Editing a nanobody against a cyclophilin-like domain

Our target is a cyclophilin-like domain-containing protein from Pseudomonadota.

Here is the target sequence: MPIPIQITAGQTVLNAVLNDTTTARALAARLPMTVEGQRAEFDYCCIARTALETNPAELQDGWTNGDLLYGGGWFAILFAGQEQSKSYRDQMIVGHLEKGELARVRALGANESFTLSLR

And here is the starting nanobody, numbered sequentially rather than by an antibody scheme: QVQLVESGGRLVQTGGSLRLSCAASGDTFSIGIVGWFRQAPGKEREFVAAIRLSLDKMYYADSVAGRFTISRDNAKNTVALQMNSLKPEDTAIYYCAAWTPKSPPPKFEYWGQGTQVTVSS

A model of the two together, with the target as the first chain:
Amino acid sequence: MPIPIQITAGQTVLNAVLNDTTTARALAARLPMTVEGQRAEFDYCCIARTALETNPAELQDGWTNGDLLYGGGWFAILFAGQEQSKSYRDQMIVGHLEKGELARVRALGANESFTLSLR
Amino acid sequence: QVQLVESGGRLVQTGGSLRLSCAASGDTFSIGIVGWFRQAPGKEREFVAAIRLSLDKMYYADSVAGRFTISRDNAKNTVALQMNSLKPEDTAIYYCAAWTPKSPPPKFEYWGQGTQVTVSS
């Protein structure tokens, strides 16, 4: 069952859904959560201070632009790079931005504070 | 093209203190975040602390907050982890790791070989 969430950065509110993975359910149980993101070439990467359980069967190689990742000490909003992404193995994808939100995340600045909340 | 070398791990008694050091070399100007992780036998590697260098901002796992302090010495290209009030559950191999903006998806791409910390009761 997808879990509706919002990701708030300043005045921008992005709608997203968490998927049905073990890690996504654990993340939802800890919301609201604020993370500090630095913009990189393909994503906003944010230190995640809390490790969450991961089912190895739910790991995937690569991503689709708009995916949300939680693992390895990171929360990430992946806004680019899907065409090259298959070489990046064992990613814990926990959700995805809703339609239309990708362009809005790409318009954000170099450093952003993201607050994740249930919707 | 970043190399990381940890040092300082040893045996200490419960309640003791220990300072770990991480020396970085190579393309150190590209490093955005330096982190410390640890792995105890039979457990997954877990986040301990990190410093975001451009903002001089530090982050700590809840299990170490108030006891551990991460810091940097720009003159020596080193990041240190001061560990106070050590407990047996802090026993682990401690790894230094570095993140650069060119590491998609986000992960710490560069890792040291680790240094053993053992806290005896």

Every structure and binding outcome we discuss comes from a prediction model, and none has been measured.

We begin with P104R, in the binder's CDR3 loop. Against the target, this edit makes for an essentially unchanged binder in the prediction. The starting design cannot be placed on the target with any confidence, so we have no contacts for Pro104 to compare. The new arginine rests against the target's Tyr88, but that brings no clear benefit. The starting design remains our template, meaning the best design so far, on which each candidate is built.

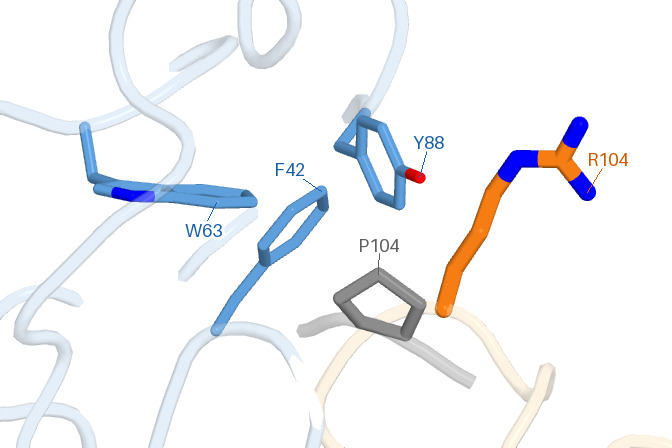
The P104R edit beside target residues Phe42, Trp63 and Tyr88, with the old side chain in gray, the new one in orange and the target's residues in blue. In every panel, a dashed line is a polar contact in that particular model; only those that persist from model to model count as bonds in the text.

Two residues along, we try P106A, and predicted binding to the target improves. Where we had no reliable pose, Ala106 now hydrogen-bonds through its backbone to the target's Asp43 and Trp74, and sits against Leu69 and Trp74. Proline has no amide hydrogen and restricts the shape of a loop, so removing it plausibly frees the backbone to meet these partners. We carry P106A forward.

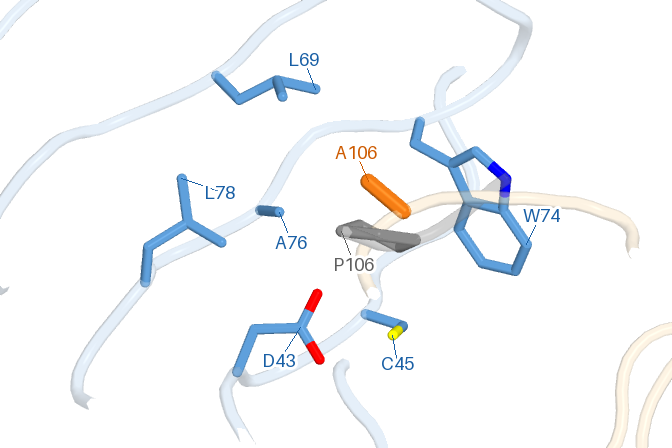
The P106A edit among target residues Asp43, Cys45, Leu69 and Trp74.

Next door is P105L. Compared with the template, this candidate is predicted to bind about equally well. Pro105 lies against the target's Phe42, Trp63, Leu78 and Tyr88, and leucine keeps only Trp63 and Tyr88. Meanwhile the binder's Pro104 picks up the target's Phe42, and Ala106 trades the target's Leu69 for Cys45. It looks as though the loop simply redistributes its nonpolar contacts. We keep the proline.

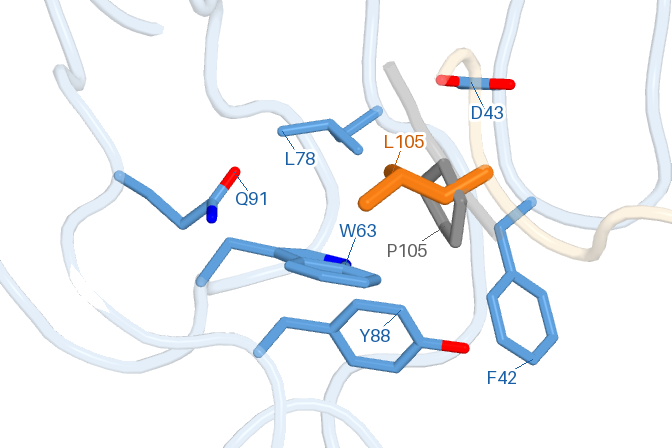
The P105L edit with target residues Phe42, Trp63, Leu78 and Tyr88.

Now to CDR2, where Y59N makes for a worse predicted binder. In the template, Tyr59 hydrogen-bonds to the target's Glu36 and leans on its Ile47. With asparagine, the model no longer settles on a binding arrangement. Asparagine can form hydrogen bonds too, but it is much shorter and has no ring, so it probably cannot span those two residues. Tyr59 stays.

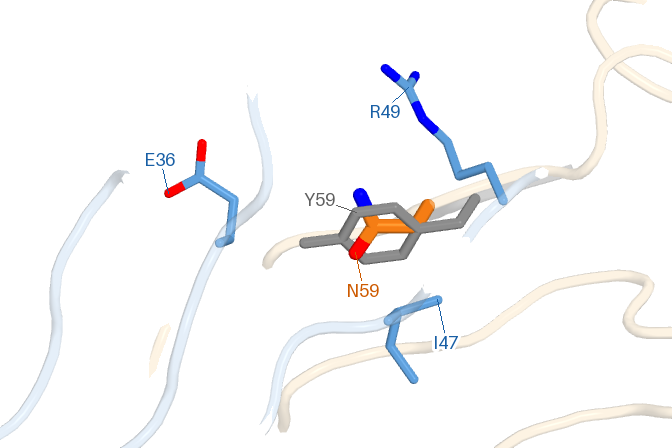
The Y59N edit near target residues Glu36, Ile47 and Arg49.

Back in CDR3, modelled binding after F108W is improved. Phe108 lies against the target's Trp74. Tryptophan preserves that contact and adds a hydrogen bond to the backbone of the target's Gly72. The indole ring offers an NH donor that phenylalanine lacks, and the likely benefit is a polar anchor gained without giving up aromatic packing. Trp108 joins Ala106 in the template.

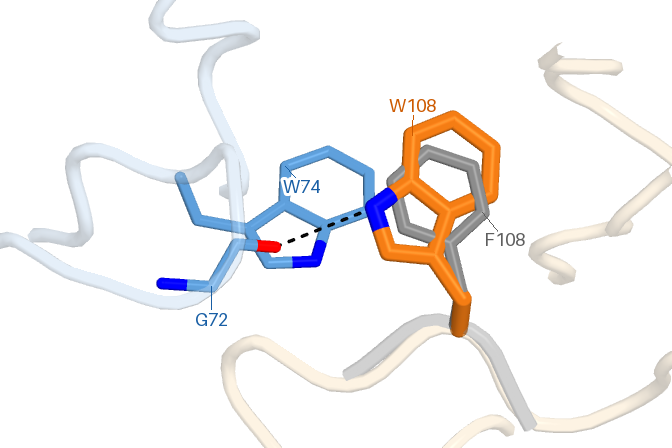
The F108W edit next to target residues Gly72 and Trp74.

The K57R candidate, edited in CDR2, is expected to bind about as well as the template. Lys57 lies along the target's Glu36 and forms a salt bridge with it, and arginine does the same. The binder's Tyr59 also shows a hydrogen bond to Glu36 here, with no evident payoff. Either positive side chain seems to serve, and we stay with lysine.

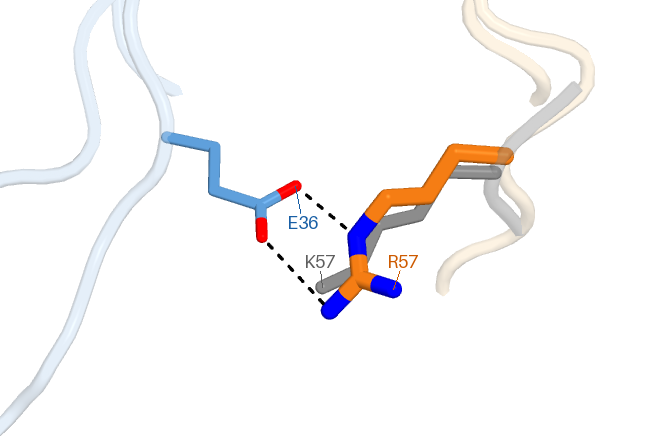
The K57R edit with the target's Glu36.

Nearby, Y59K makes for a far worse binder in the prediction. In the current template, Tyr59 rests on the target's Glu36 and Ile47, whereas the lysine candidate has no dependable pose. You might expect a positive charge to be welcome beside a glutamate. But a flexible, charged chain is probably a poor substitute for a flat ring over the nonpolar Ile47. We leave this edit behind.

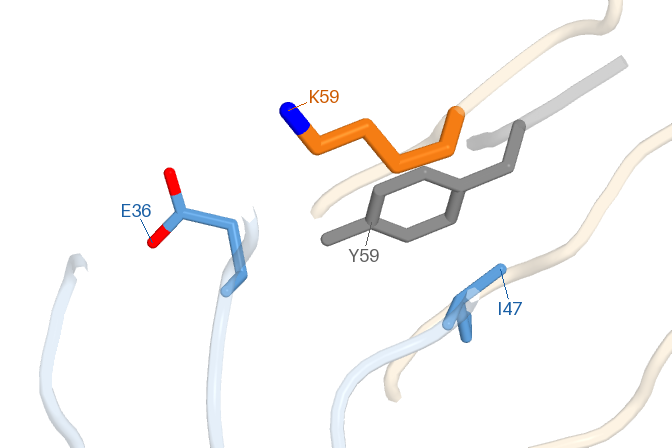
The Y59K edit beside target residues Glu36 and Ile47.

Now we make two edits together, Y59H and A106V, and predicted binding is reduced. His59 touches the target's Glu36 and Ile47, as tyrosine does. Val106 keeps the target's Leu69 and reaches Gln91, but gives up alanine's contact with Trp74 and its backbone hydrogen bond to Asp43. Elsewhere, the binder's Leu55 meets the target's Asn111, and Trp108 loses its bond to the target's Gly72. This candidate alone cannot tell us which edit is responsible, and we take neither.

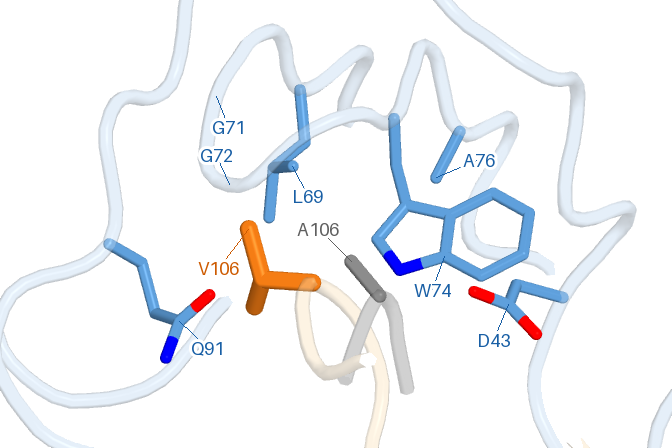
The A106V edit among target residues Asp43, Leu69, Trp74 and Gln91.

With Y59H on its own, the candidate is predicted to bind about as well as the template. Histidine again covers the target's Glu36 and Ile47, suggesting that a flat ring is what this site needs. The binder's Arg52 slips off the target's Gln38, and the bond from Trp108 to the target's Gly72 again disappears, at little apparent cost. That points to valine as the trouble in the pair, perhaps through the lost backbone bond to Asp43. The template keeps Tyr59.

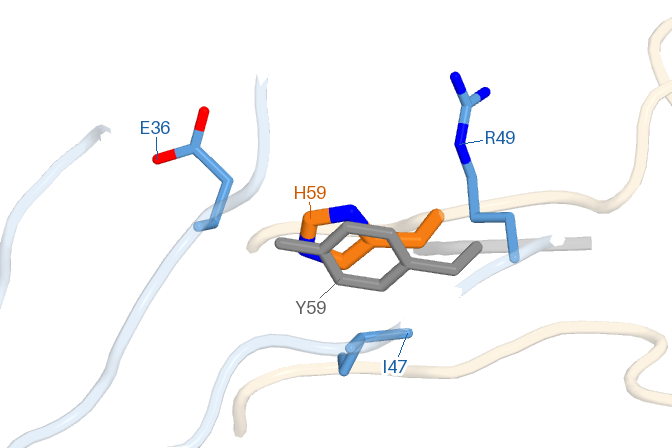
The Y59H edit near target residues Glu36, Ile47 and Arg49.

Against the target, A106I makes for a roughly unchanged binder, as modelled. Unlike valine, isoleucine retains the backbone hydrogen bond to the target's Asp43, and it adds one to Trp74. Its packing shifts from the target's Leu69 and Trp74 to Trp63, Leu69, Tyr88 and Gln91. Around it, the binder's Lys107 gains the target's Tyr88, and Tyr59 swaps packing on Glu36 for a hydrogen bond, while Arg52 and Trp99 lose the target's Gln38 and Ala40, respectively. Gains and losses appear to cancel, so alanine stays.

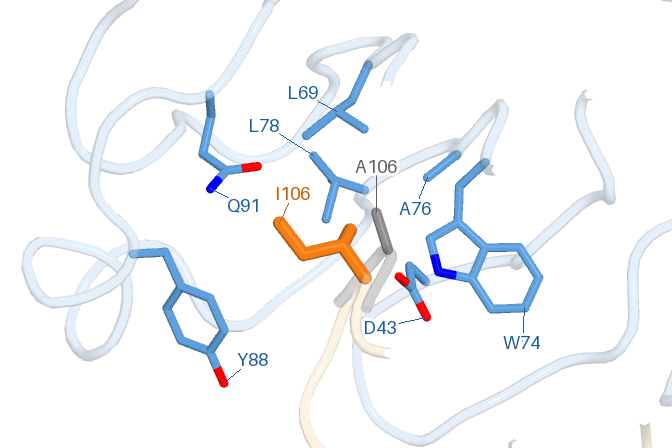
The A106I edit with target residues Asp43, Leu69, Trp74, Tyr88 and Gln91.

We return to CDR2 for Y59R, after which computed binding is sharply reduced. Tyrosine's seat on the target's Glu36 and Ile47 gives way to a complex that the model cannot confidently arrange. Arginine thus behaves like lysine. Across the replacements at this position, only the aromatic histidine holds level, so ring shape seems to matter more than a charge complementary to Glu36. The template is unchanged.

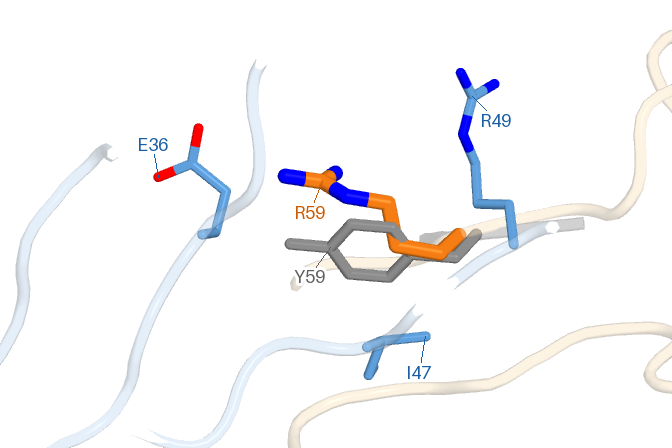
The Y59R edit beside target residues Glu36, Ile47 and Arg49.

Our next candidate combines I33N in CDR1 with K107Q in CDR3. Next to the template, it is predicted to bind better. Ile33 makes nonpolar contact with the target's Ile47 and Trp74. Asparagine holds on to Ile47, lets go of Trp74 and hydrogen-bonds to the target's Gln38. Lys107 only grazes the target's Trp74, and glutamine brushes Trp74 and Gln91 just as lightly. The binder's Tyr59 and Trp99 lose contact with the target's Glu36 and Ala40, respectively. The new hydrogen bond is a tempting explanation, but neither edit is tested alone, so the credit belongs to the pair. Both go forward.

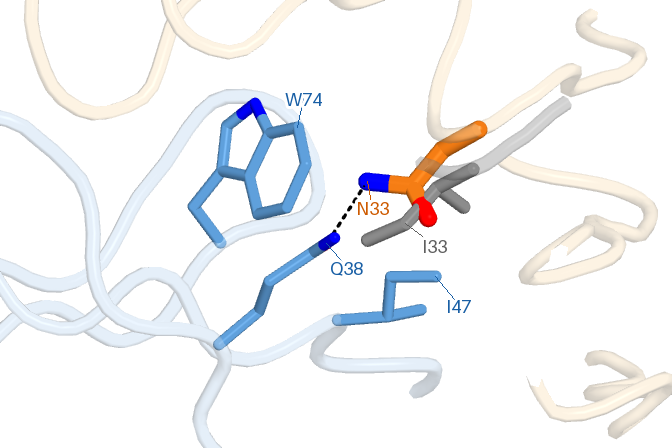
The I33N edit with target residues Gln38, Ile47 and Trp74.

On that template, P105H makes for a far better predicted binder. Proline offers only nonpolar contact, with the target's Phe42, Trp63, Leu78 and Tyr88. Histidine stays against Trp63 and Tyr88 while hydrogen-bonding to the target's Asp43 and Gln91. Its neighbor Pro104 leaves Tyr88 for the target's Glu41 and Phe42, forming a backbone-to-backbone hydrogen bond with Phe42, and Ala106 releases the target's Leu69.

Recall that leucine makes no real difference here, although on an earlier template. The inference is that this part of the target has both aromatic walls and polar groups to satisfy, and an imidazole ring can serve both. His105 enters the template.

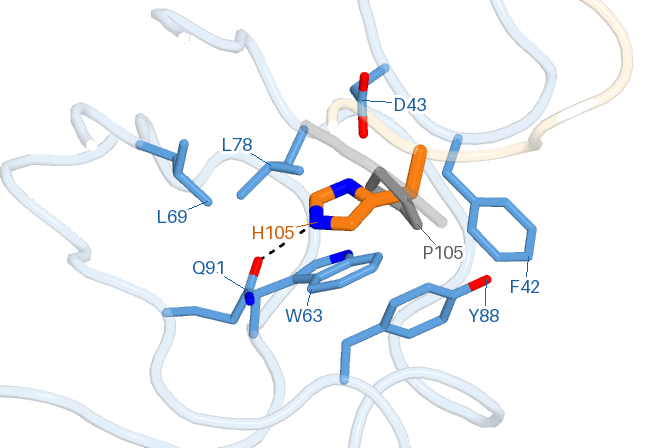
The P105H edit among target residues Phe42, Asp43, Trp63, Tyr88 and Gln91.

After W108L, predicted binding to the target is greatly reduced. Trp108 lies against the target's Trp74 and bonds to the backbone of Gly72. Leucine makes only glancing contact with Trp74, and its side chain has no donor. The whole pose shifts: the binder's Asn33 and Ala50 come off the target's Ile47, and Lys57 loses its salt bridge to the target's Glu36. New contacts form, from the binder's Tyr59, Asp62 and His105 to the target's Glu36, Arg49 and Leu69, respectively, but they do not compensate. The large ring seems to help seat the entire nanobody, so we keep it.

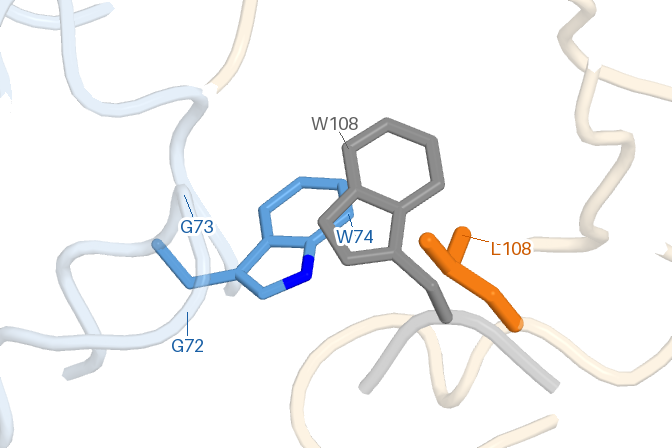
The W108L edit next to target residues Gly72, Gly73 and Trp74.

The R52K candidate, in CDR2, is expected to bind worse than the template. Arg52 lies across the target's Gln38 and hydrogen-bonds to Asn111. Lysine bonds to Gln38 instead, and the binder's Asn33 loses its own bond to that residue. The charge is the same, so arginine's reach and hydrogen-bonding geometry are probably what count, and lysine may compete with Asn33 for a partner. Arg52 stays.

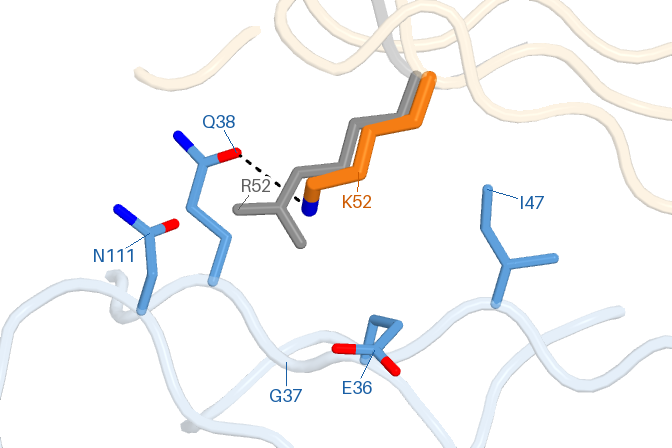
The R52K edit near target residues Glu36, Gln38, Ile47 and Asn111.

In CDR3, P104A makes for a practically unchanged binder in the model. Alanine gives up proline's contact with the target's Glu41, but keeps both the packing against Phe42 and the backbone-to-backbone hydrogen bond with it. This position appears to work largely through its main chain, which would explain the tolerance. With nothing gained, we retain Pro104.

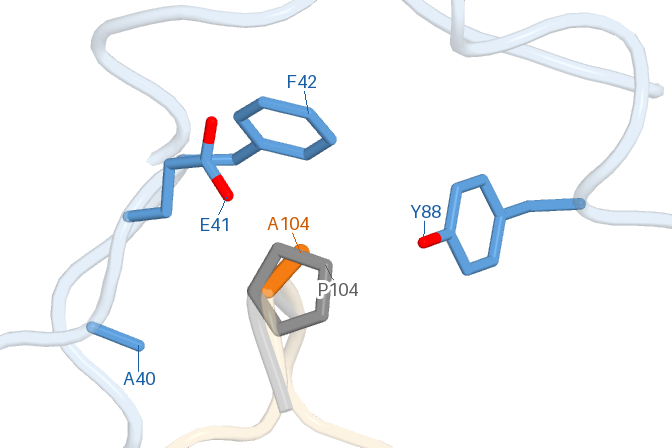
The P104A edit beside target residues Ala40, Glu41, Phe42 and Tyr88.

We now try A106I on the current template, and predicted binding falls steeply. Here Ala106 nestles against the target's Cys45 and Trp74, with its backbone bonded to Asp43. Isoleucine presses on the target's Asp43, Trp63, Leu69, Leu78 and Tyr88, and its backbone bonds to Trp74 instead of Asp43. The binder's Asn33 and Ala50 also lose the target's Ile47, and Pro104 loses Glu41.

So the same edit is neutral in one setting and costly in another. Of the edits adopted in between, His105 is a plausible cause, since it uses some of the same target residues and may leave little room. Notice also that valine and isoleucine fare worse than alanine in just those candidates where the backbone bond to Asp43 is missing. We keep Ala106.

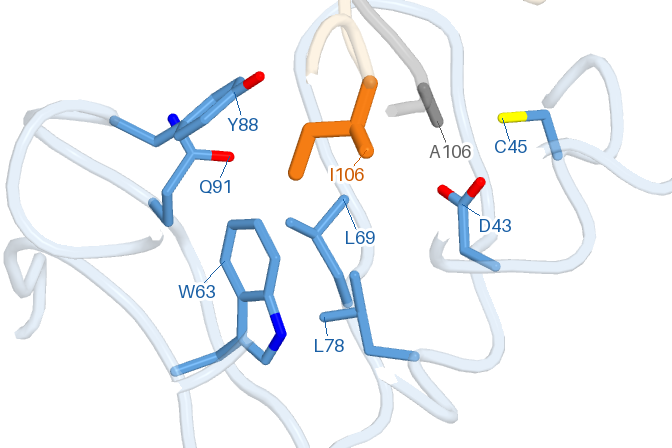
The A106I edit among target residues Asp43, Cys45, Trp63, Leu69, Leu78 and Tyr88.

Next to the template, the W99N candidate, edited near the start of CDR3, is predicted to bind far worse. Trp99 stretches across the target's Gln38, Cys45 and Trp74, while asparagine reaches only Trp74. A small polar side chain probably leaves a gap where the broad indole sits, and we do not adopt it.

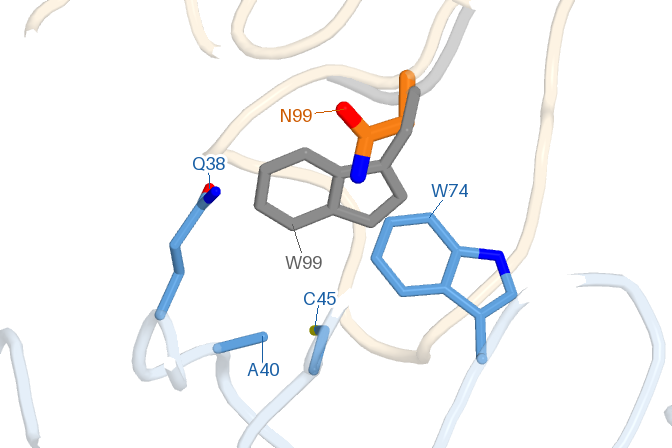
The W99N edit with target residues Gln38, Ala40, Cys45 and Trp74.

At the same position, W99F makes for a far worse predicted binder. Phenylalanine touches the target's Gln38, Cys45 and Trp74 just as tryptophan does, so the local contacts do not explain the drop. Farther away, the binder's Asn33 and Ala50 lose the target's Ile47. Perhaps the full bulk of tryptophan is needed to hold the neighboring surfaces in register. Trp99 stays.

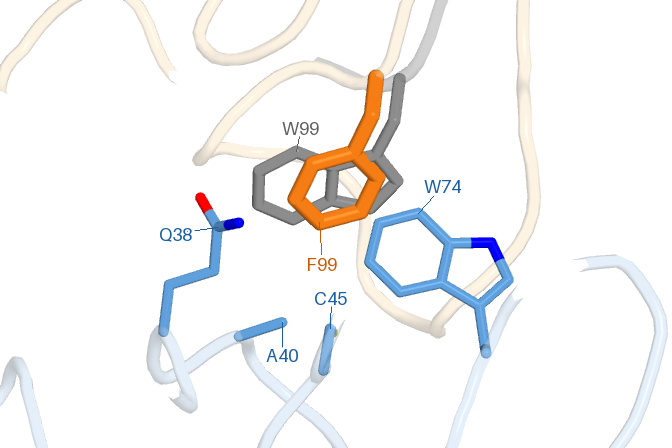
The W99F edit with target residues Gln38, Ala40, Cys45 and Trp74.

That leaves our best design, which carries I33N, P105H, P106A, K107Q and F108W. It is predicted to bind far better than the starting nanobody, and its interface is modelled with confidence.

Here is its sequence: QVQLVESGGRLVQTGGSLRLSCAASGDTFSIGNVGWFRQAPGKEREFVAAIRLSLDKMYYADSVAGRFTISRDNAKNTVALQMNSLKPEDTAIYYCAAWTPKSPHAQWEYWGQGTQVTVSS

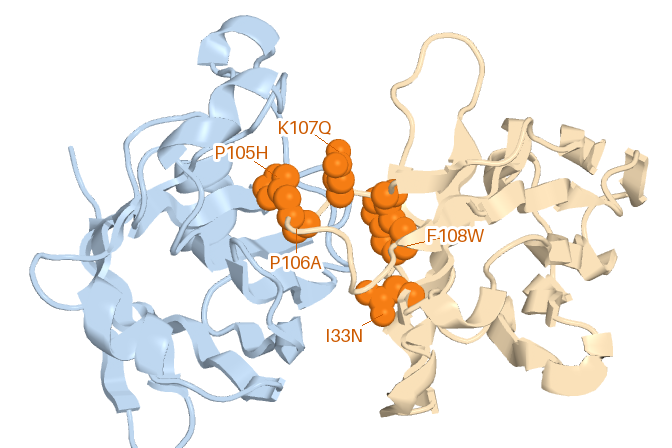
The whole final complex, with the target in pale blue, the binder in pale orange and the side chains that differ from the start as orange spheres.

So what does this target want from a binder? In CDR3, the predictions favor tryptophan at 99, spanning the target's Gln38, Cys45 and Trp74, and tryptophan at 108, meeting Trp74 and the backbone of Gly72. They favor histidine at 105, where a ring can lie against the target's Trp63 and Tyr88 while bonding to Asp43 and Gln91. Beside it, they favor a small alanine at 106, with its backbone free to reach Asp43. Position 104 accepts proline or alanine, both of which pair with the backbone of the target's Phe42.

Across the other loops, the predictions favor an aromatic ring at 59 over the target's Ile47, either lysine or arginine at 57 for its Glu36, and arginine at 52 to reach its Asn111. Asparagine at 33, bonded to the target's Gln38, is favored together with glutamine at 107. The framework takes part too, though no edit tests it: the binder's Phe37 meets the target's Gly72, and the binder's Phe47, Tyr60 and Asp62 gather around the target's Arg49.

What the predictions discourage is shrinking either tryptophan, replacing the ring at 59 with asparagine, lysine or arginine, shortening Arg52 to lysine, and putting proline or a branched side chain at 106, particularly once histidine sits beside it.